The starting design is a 92-residue minibinder modelled against FabZ, the 3-hydroxyacyl-[acyl-carrier-protein] dehydratase of Idiomarina loihiensis.

Target sequence: MKITESGFDIQGVLDLLPHRYPFLLIDRVIETNSKDSLHAIKNVTFNEPMFNGHFPAKPIFPGVLLLEAIAQACGLLGFKITESKKNANDLYLFAGIDNARFKRQVIPGDTVDFFVTFEKERRGIWKFTGRAEVDGDVACTAEIICARREV

Starting binder: GDEYEVKVFKTKDGIEVRYVKRTSEDGKALAVSILAMKGNKTVLFDAHIDEEIAYATRIVFKDGKIVKVYSTDDKDDVKKLIKDELNEYGLQ

A model of the two together, with the target as the first chain:
Amino acid sequence: MKITESGFDIQGVLDLLPHRYPFLLIDRVIETNSKDSLHAIKNVTFNEPMFNGHFPAKPIFPGVLLLEAIAQACGLLGFKITESKKNANDLYLFAGIDNARFKRQVIPGDTVDFFVTFEKERRGIWKFTGRAEVDGDVACTAEIICARREV
Amino acid sequence: GDEYEVKVFKTKDGIEVRYVKRTSEDGKALAVSILAMKGNKTVLFDAHIDEEIAYATRIVFKDGKIVKVYSTDDKDDVKKLIKDELNEYGLQ
Repeated sequence: MKITESGFDIQGVLDLLPHRYPFLLIDRVIETNSKDSLHAIKNVTFNEPMFNGHFPAKPIFPGVLLLEAIAQACGLLGFKITESKKNANDLYLFAGIDNARFKRQVIPGDTVDFFVTFEKERRGIWKFTGRAEVDGDVACTAEIICARREV
Repeated sequence: GDEYEVKVFKTKDGIEVRYVKRTSEDGKALAVSILAMKGNKTVLFDAHIDEEIAYATRIVFKDGKIVKVYSTDDKDDVKKLIKDELNEYGLQ
């Protein structure tokens, strides 16, 4: 999927998130209004670390990594919301999750679309909603809680 | 539908844990995924068991590099690994 004018490539993601190989799970940001919404993607391939060393009969991208990816997309939105402010270098640490639902499995060959929305902030606790979609079908939804940490 | 148990927490020893467990509606399929992180060490555990297949993979990373991999498709071994990994993080 093409990056829009408000989006950015992997270098932009690397500039904002501290995560690195093999646990940086966002490939592109397609678009964001830098206010309350962001759309990002990950391409899932058979080269993922969990497929190392054996031929699983059913290669499925782990649910825990799908949630982690949603949280990383939320962190990207947090940075975009605050990038013009004094706290632009603060970290958004994944601190909790509520109401997680999984509706379909994610497998090699899938491109996952992450749609995250900022809900509210209170005393450094940032709440988001997020969903992961494959081919327009919802794979996962969750409410994500991040703690903002000054660096 | 399927039942999901999801937890995000930090152990007393300072290990940050993300955990997802799926139990099928009929109780015949179980999947567990765990991401556990402390300092430069990360453990990724992924396991599935149903009536037809079983697999588990446990990967240890240090500084982003794989330093240990264990994989199995033996159903009894998968059951033991799931039990041991859950006990490791107090997840039962």

The binder lays a sheet of strands across the target. Its first strand meets the target strand F94 to I97 and the loop carrying A100 and F102. Its middle strands cover the target helix containing V64, L65 and E68, while later strands reach target P22, F23, P49, M50 and the loop around H54.

Every structure and outcome here is a computed prediction, untested by experiment. Each mutant is compared with the template, meaning the best design so far.

## Mutant 1: L44->D

Per the model, binding after L44->D falls sharply relative to the template. Binder L44, on the fourth strand, rests against target M50 and L65; with aspartate, no reliable binding pose emerges. The likely problem is a charge, which prefers water, placed against two greasy side chains.

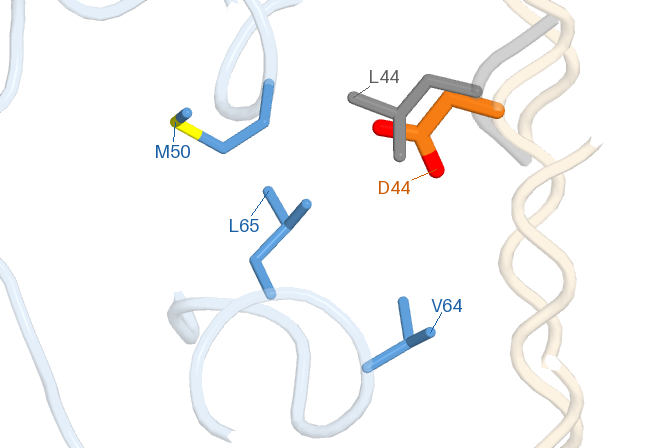
L44->D beside target M50, V64 and L65, with the old side chain gray, the new one orange and target residues blue. Each close-up shows one of several predicted models, with close polar atoms joined by dashes; the description keeps to bonds found in a majority of the models.

## Mutant 2: D46->N

The D46->N mutant is predicted to bind far less avidly than the template. Binder D46, also on the fourth strand, packs against target P62. Asparagine is nearly the same shape but neutral, and the model can no longer place the binder with confidence. Charge may matter here, although the proline contact does not show why.

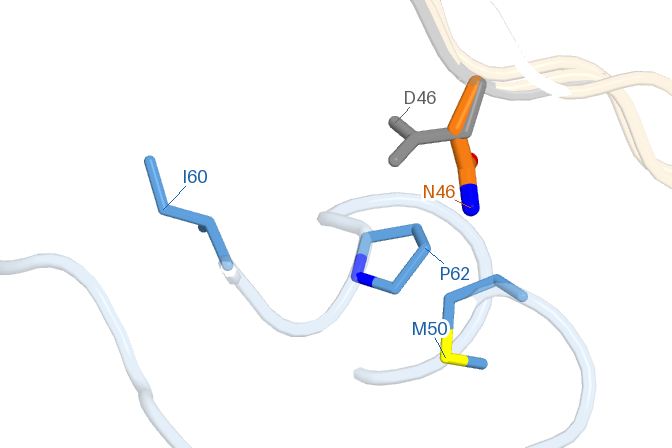
D46->N laid onto the earlier design's pose, near target M50, I60 and P62.

## Mutant 3: L35->P

A quick pass on L35->P predicts that it hurts binding badly. From the third strand, binder L35 touches target F23, V64 and E68; the mutant has no dependable pose. Proline lacks both leucine's reach and the backbone NH used in strand pairing, so the sheet itself may suffer.

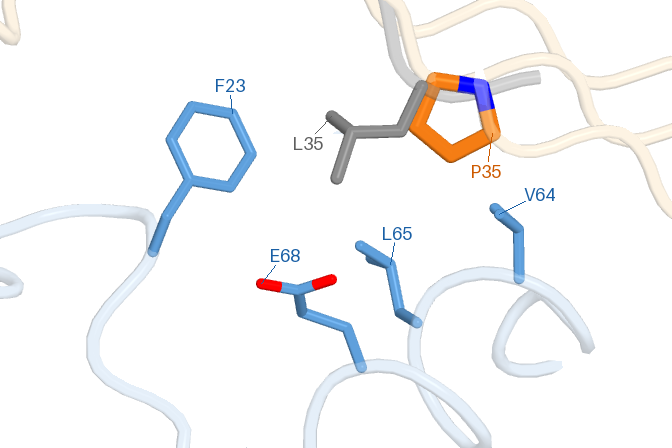
L35->P laid onto the earlier design's pose, near target F23, V64, L65 and E68.

## Mutant 4: V6->A

V6->A is worth a look, because it greatly improves predicted binding. Binder V6, on the first strand, touches target I97 and A100, whereas alanine keeps only I97. Nearby, binder Y4 gains contact with target R101 and a hydrogen bond to the F102 backbone, and binder V8 reaches target A95. Farther off, binder Y55 loses its hydrogen bond to the target K58 backbone.

A smaller side chain plausibly lets the first strand settle closer. This mutant becomes the template.

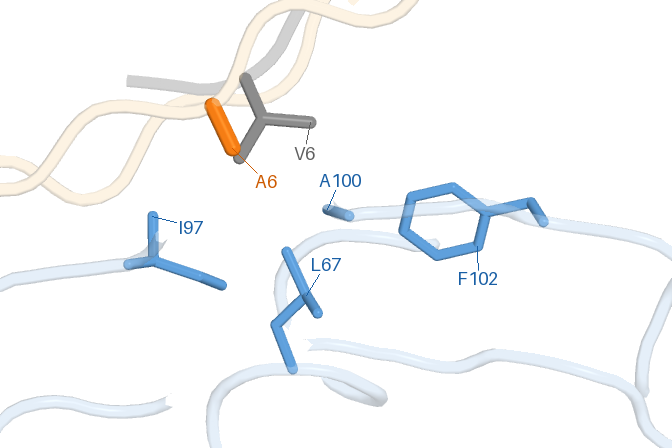
V6->A beside target L67, I97, A100 and F102.

## Mutant 5: R18->A

In the model, binding after R18->A drops far below the template's. Binder R18, on the second strand, packs against target V64 and F94 and forms a salt bridge with E68. Alanine is too short for either job, and no convincing pose remains. The swap removes charge and packing together, so their contributions cannot be separated.

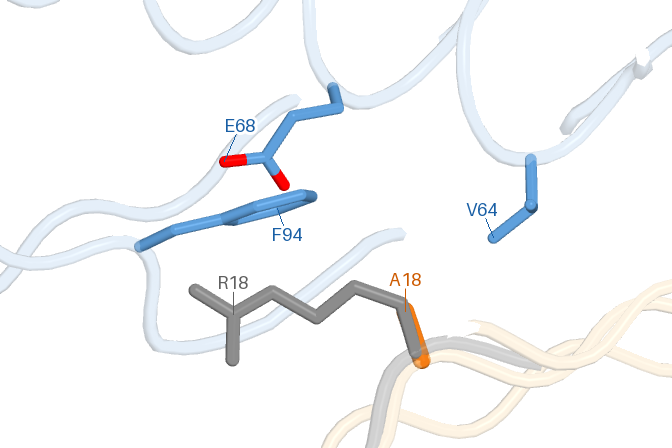
R18->A laid onto the earlier design's pose, near target V64, E68 and F94.

## Mutant 6: S33->N

The S33->N mutant is expected to bind much more weakly than the template. Binder S33, on the third strand, touches target V64 and hydrogen-bonds to its backbone. Asparagine keeps both interactions, adding contact with target P62 and a hydrogen bond to the G63 backbone.

However, binder Y4, L35 and D46 lose their contacts with target R101, L65 and P62, respectively. A larger residue at the start of this target helix may displace its neighbours.

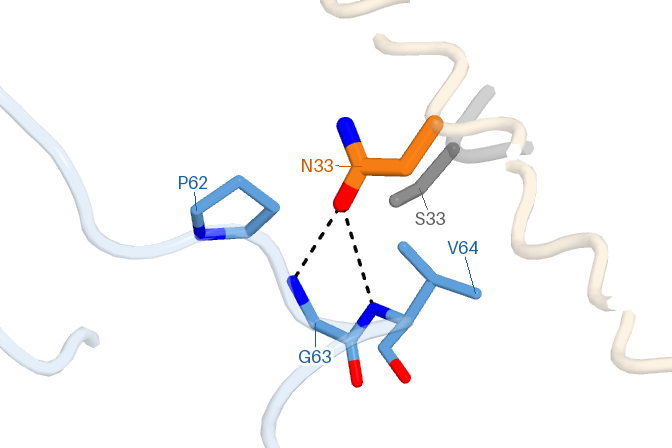
S33->N beside target P62, G63 and V64.

## Mutant 7: D73->Y

At first pass, D73->Y seems very harmful to predicted binding. Binder D73 sits in a loop against target F55. Tyrosine retains that contact, hydrogen-bonds to the F55 backbone and reaches target P56, while binder Y4 loses target R101. These contacts do not explain so large a setback; the loop may prefer a small or acidic residue.

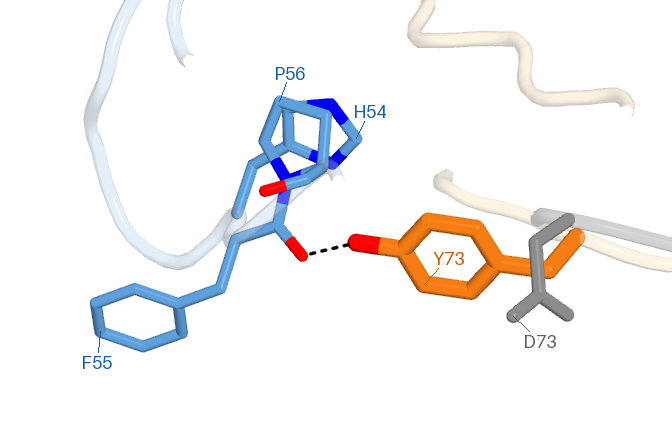
D73->Y beside target H54, F55 and P56.

## Mutant 8: I59->L

I59->L deserves a look, because it leaves predicted binding about where it is. In the template, binder I59 on the fifth strand touches target M50; leucine touches P49 as well. The two side chains are equally large and hydrophobic, and this patch apparently accepts either branching pattern. The template keeps isoleucine.

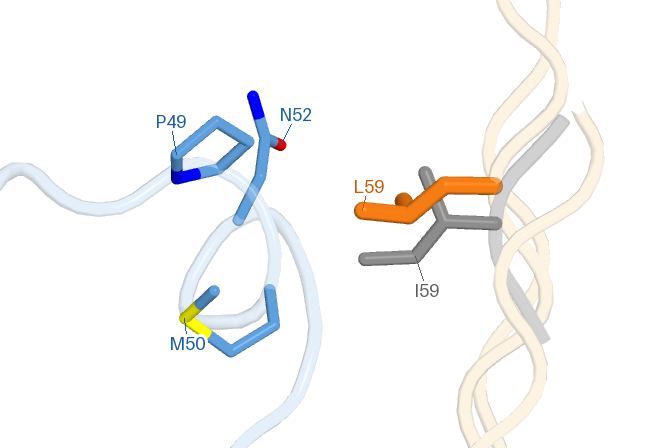
I59->L beside target P49, M50 and N52.

## Mutant 9: L35->W

Per the model, L35->W moves binding steeply downward from the template. Binder L35 now contacts target F23, V64, L65 and E68. Tryptophan keeps all but E68; elsewhere, binder S71 gains target H54 and binder Y4 loses target R101. Hydrophobicity alone seems insufficient, and the broad, rigid ring probably fits this space poorly.

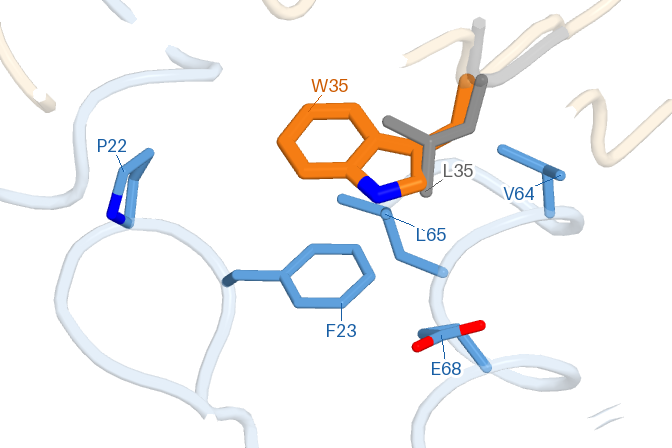
L35->W beside target P22, F23, V64, L65 and E68.

## Mutant 10: I66->M

The I66->M mutant is expected to bind about as well as the template. On the binder's sixth strand, either residue packs against target P49 and N52, suggesting that flexible methionine can fill the same role.

Binder V20, Y55 and I59 pick up target G63, P56 and P49, respectively, while binder Y4 loses target R101 and binder A6 loses target I97. The swap is not kept. Note that the R101 contact can disappear without an overall predicted penalty.

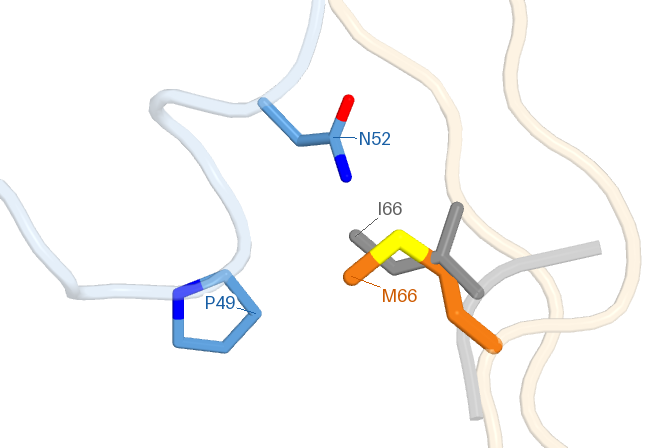
I66->M beside target P49 and N52.

## Mutant 11: K7->L

A quick pass on K7->L predicts essentially unchanged binding. Binder K7 only grazes target I97, and leucine makes no consistent target contact. Side chains alternate faces along a strand, so position 7 probably points away from the surface that binder A6 and V8 engage. Lysine stays.

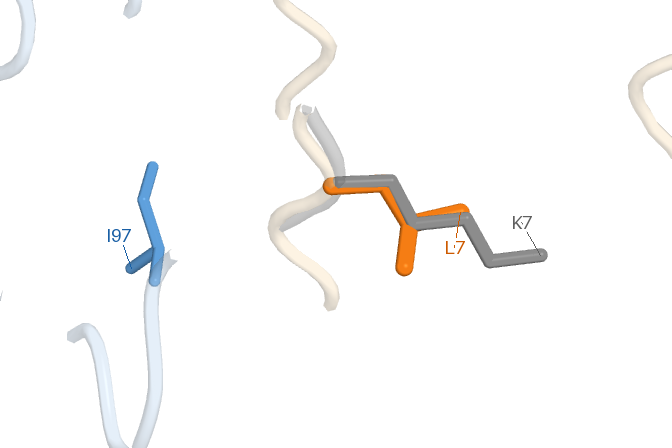
K7->L near target I97.

## Mutant 12: D46->W

D46->W is worth a look, because it impairs predicted binding. Tryptophan preserves the aspartate's contact with target P62 and adds I60. Binder Y55 gains target P56, while binder Y4 loses target R101.

Both replacements at position 46 remove the negative charge, which may be their shared weakness. Tryptophan's extra packing might explain its milder penalty, although asparagine was tried on an earlier template.

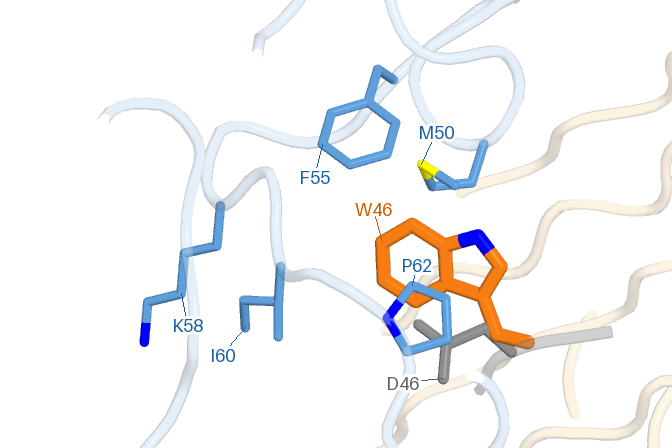
D46->W beside target M50, F55, K58, I60 and P62.

## Mutant 13: L35->Y

Modelled binding after L35->Y falls well below the template's. Tyrosine touches the same target residues as leucine: F23, V64, L65 and E68. Binder Y55 gains target P56, but binder Y4 and I66 lose target R101 and P49, respectively. Touching the same partners need not mean fitting as well. Taken with proline and tryptophan, this suggests that the site favors leucine's size and shape.

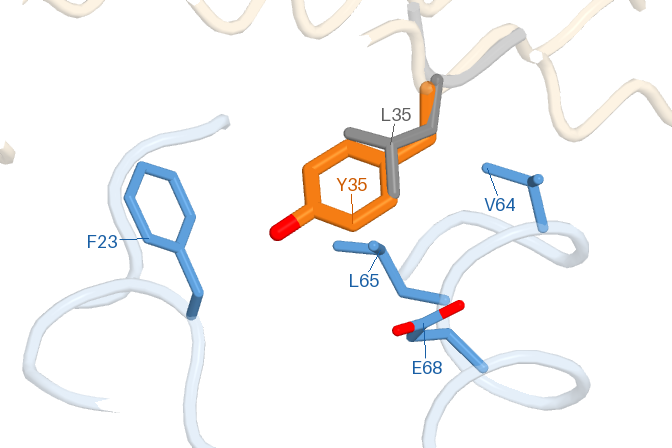
L35->Y beside target F23, V64, L65 and E68.

## Mutant 14: S33->W

The S33->W mutant is predicted to bind less avidly than the template. Tryptophan packs against target G63 and V64 but gives up serine's hydrogen bond to the V64 backbone. Binder V20, L44 and D46 lose target L67, L65 and P62, respectively.

Both larger residues at position 33 disturb neighbouring contacts, consistent with limited room. Size alone cannot explain why asparagine fares worse than tryptophan.

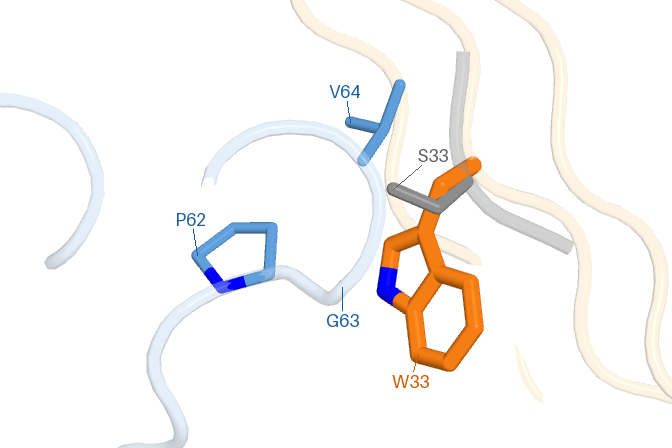
S33->W beside target P62, G63 and V64.

## Mutant 15: A6->W

On a quick pass, A6->W seems to damage modelled binding severely. Binder A6 touches only target I97; tryptophan spreads over I97, D98, N99 and A100 and hydrogen-bonds to the I97 backbone. Meanwhile, binder Y4 loses target R101 and binder V20 loses target L67. With alanine outperforming both valine and tryptophan, a reasonable inference is that bulk here props the sheet away from the target.

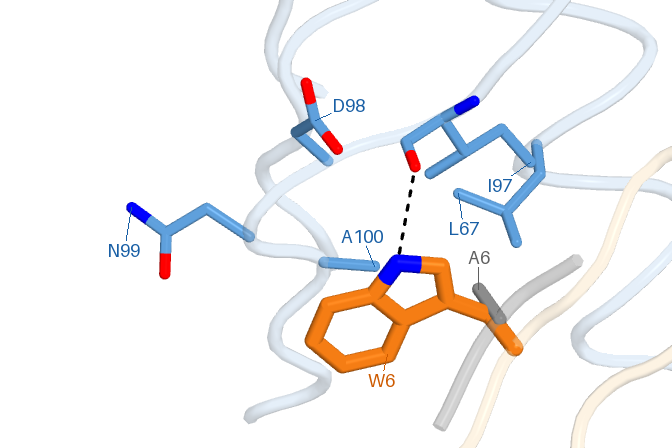
A6->W beside target L67, I97, D98, N99 and A100.

## Mutant 16: Y55->W

Y55->W merits a look, because it hardly moves predicted binding. In the template, binder Y55 on the fifth strand leans on target F55; tryptophan leans on target H54 instead. One ring contact replaces another, apparently an even trade. The template retains tyrosine.

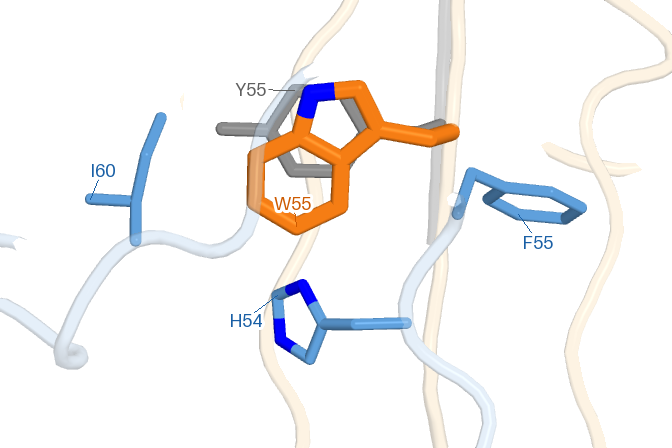
Binder Y55->W beside target H54, F55 and I60.

## Mutant 17: D73->W

Per the model, binding after D73->W is far weaker than the template's. The binder's loop residue trades target F55 for P56. Binder L44 shifts from target M50 to P62, and binder D46 leaves P62 to pack against and hydrogen-bond with target H54.

This rearrangement suggests a disturbed fit across the fourth strand. Both aromatic swaps at position 73 add bulk and remove charge, so either change could be responsible.

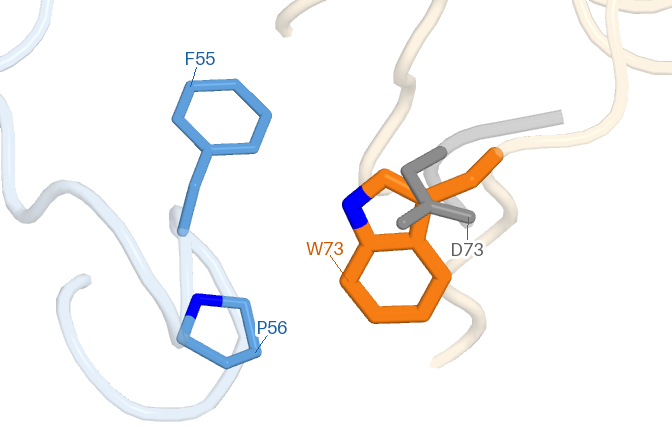
D73->W beside target F55 and P56.

## Mutant 18: Y4->V

The Y4->V mutant is predicted to bind more avidly than the template. Binder Y4, on the first strand, packs against target R101 and F102 and hydrogen-bonds to the F102 backbone. Valine keeps the F102 packing and gains A100, giving up R101 and the hydrogen bond. Binder R22 now reaches target F102 too.

Compact, strand-friendly valine may fit this loop better and leave room for the arginine. The swap is carried forward.

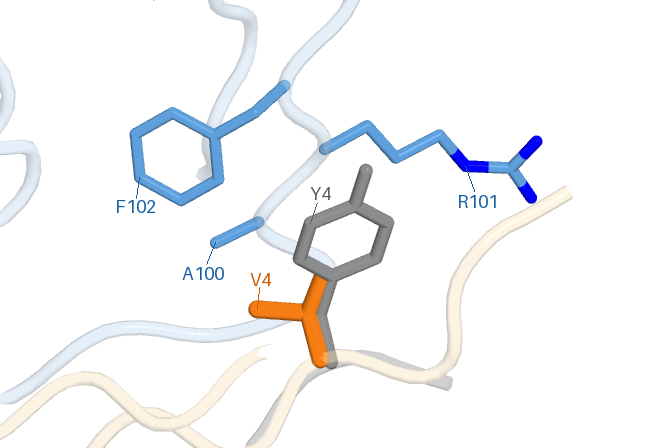
Y4->V beside target A100, R101 and F102.

## The resulting design

The best design overall combines V6->A and Y4->V. It has a confidently modelled interface and is predicted to bind far better than the starting design.

Final binder: GDEVEAKVFKTKDGIEVRYVKRTSEDGKALAVSILAMKGNKTVLFDAHIDEEIAYATRIVFKDGKIVKVYSTDDKDDVKKLIKDELNEYGLQ

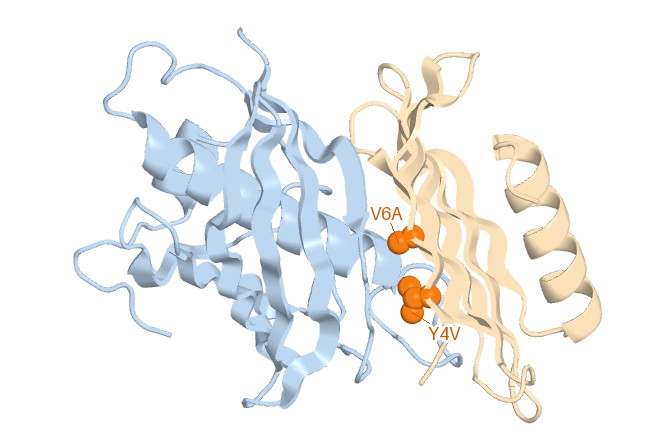
The final complex, with the target pale blue, the binder pale orange and side chains that differ from the start shown as orange spheres.

## What this target wants

The predictions favor compact hydrophobic side chains on the binder's first strand: alanine at 6 against target I97, and valine at 4 against target A100 and F102. Binder V8 and V20 add packing nearby, though neither was varied.

In the centre, they favor keeping binder L35 against target F23 and the V64 helix, L44 against target M50 and L65, and R18 paired with target E68. Small, polar binder S33 suits the target V64 backbone. Aspartate is preferred at binder positions 46 and 73, for less certain reasons.

Conservative swaps at binder 55, 59 and 66 appear tolerated, as does leucine at 7, without a predicted gain. The predictions argue against a charge at 44, proline at 35, alanine at 18, asparagine at 33 or 46, and the large aromatics tried at 6, 33, 35, 46 and 73. Across these mutants, extra contacts from one side chain seem to matter less than letting the whole sheet sit well against the target.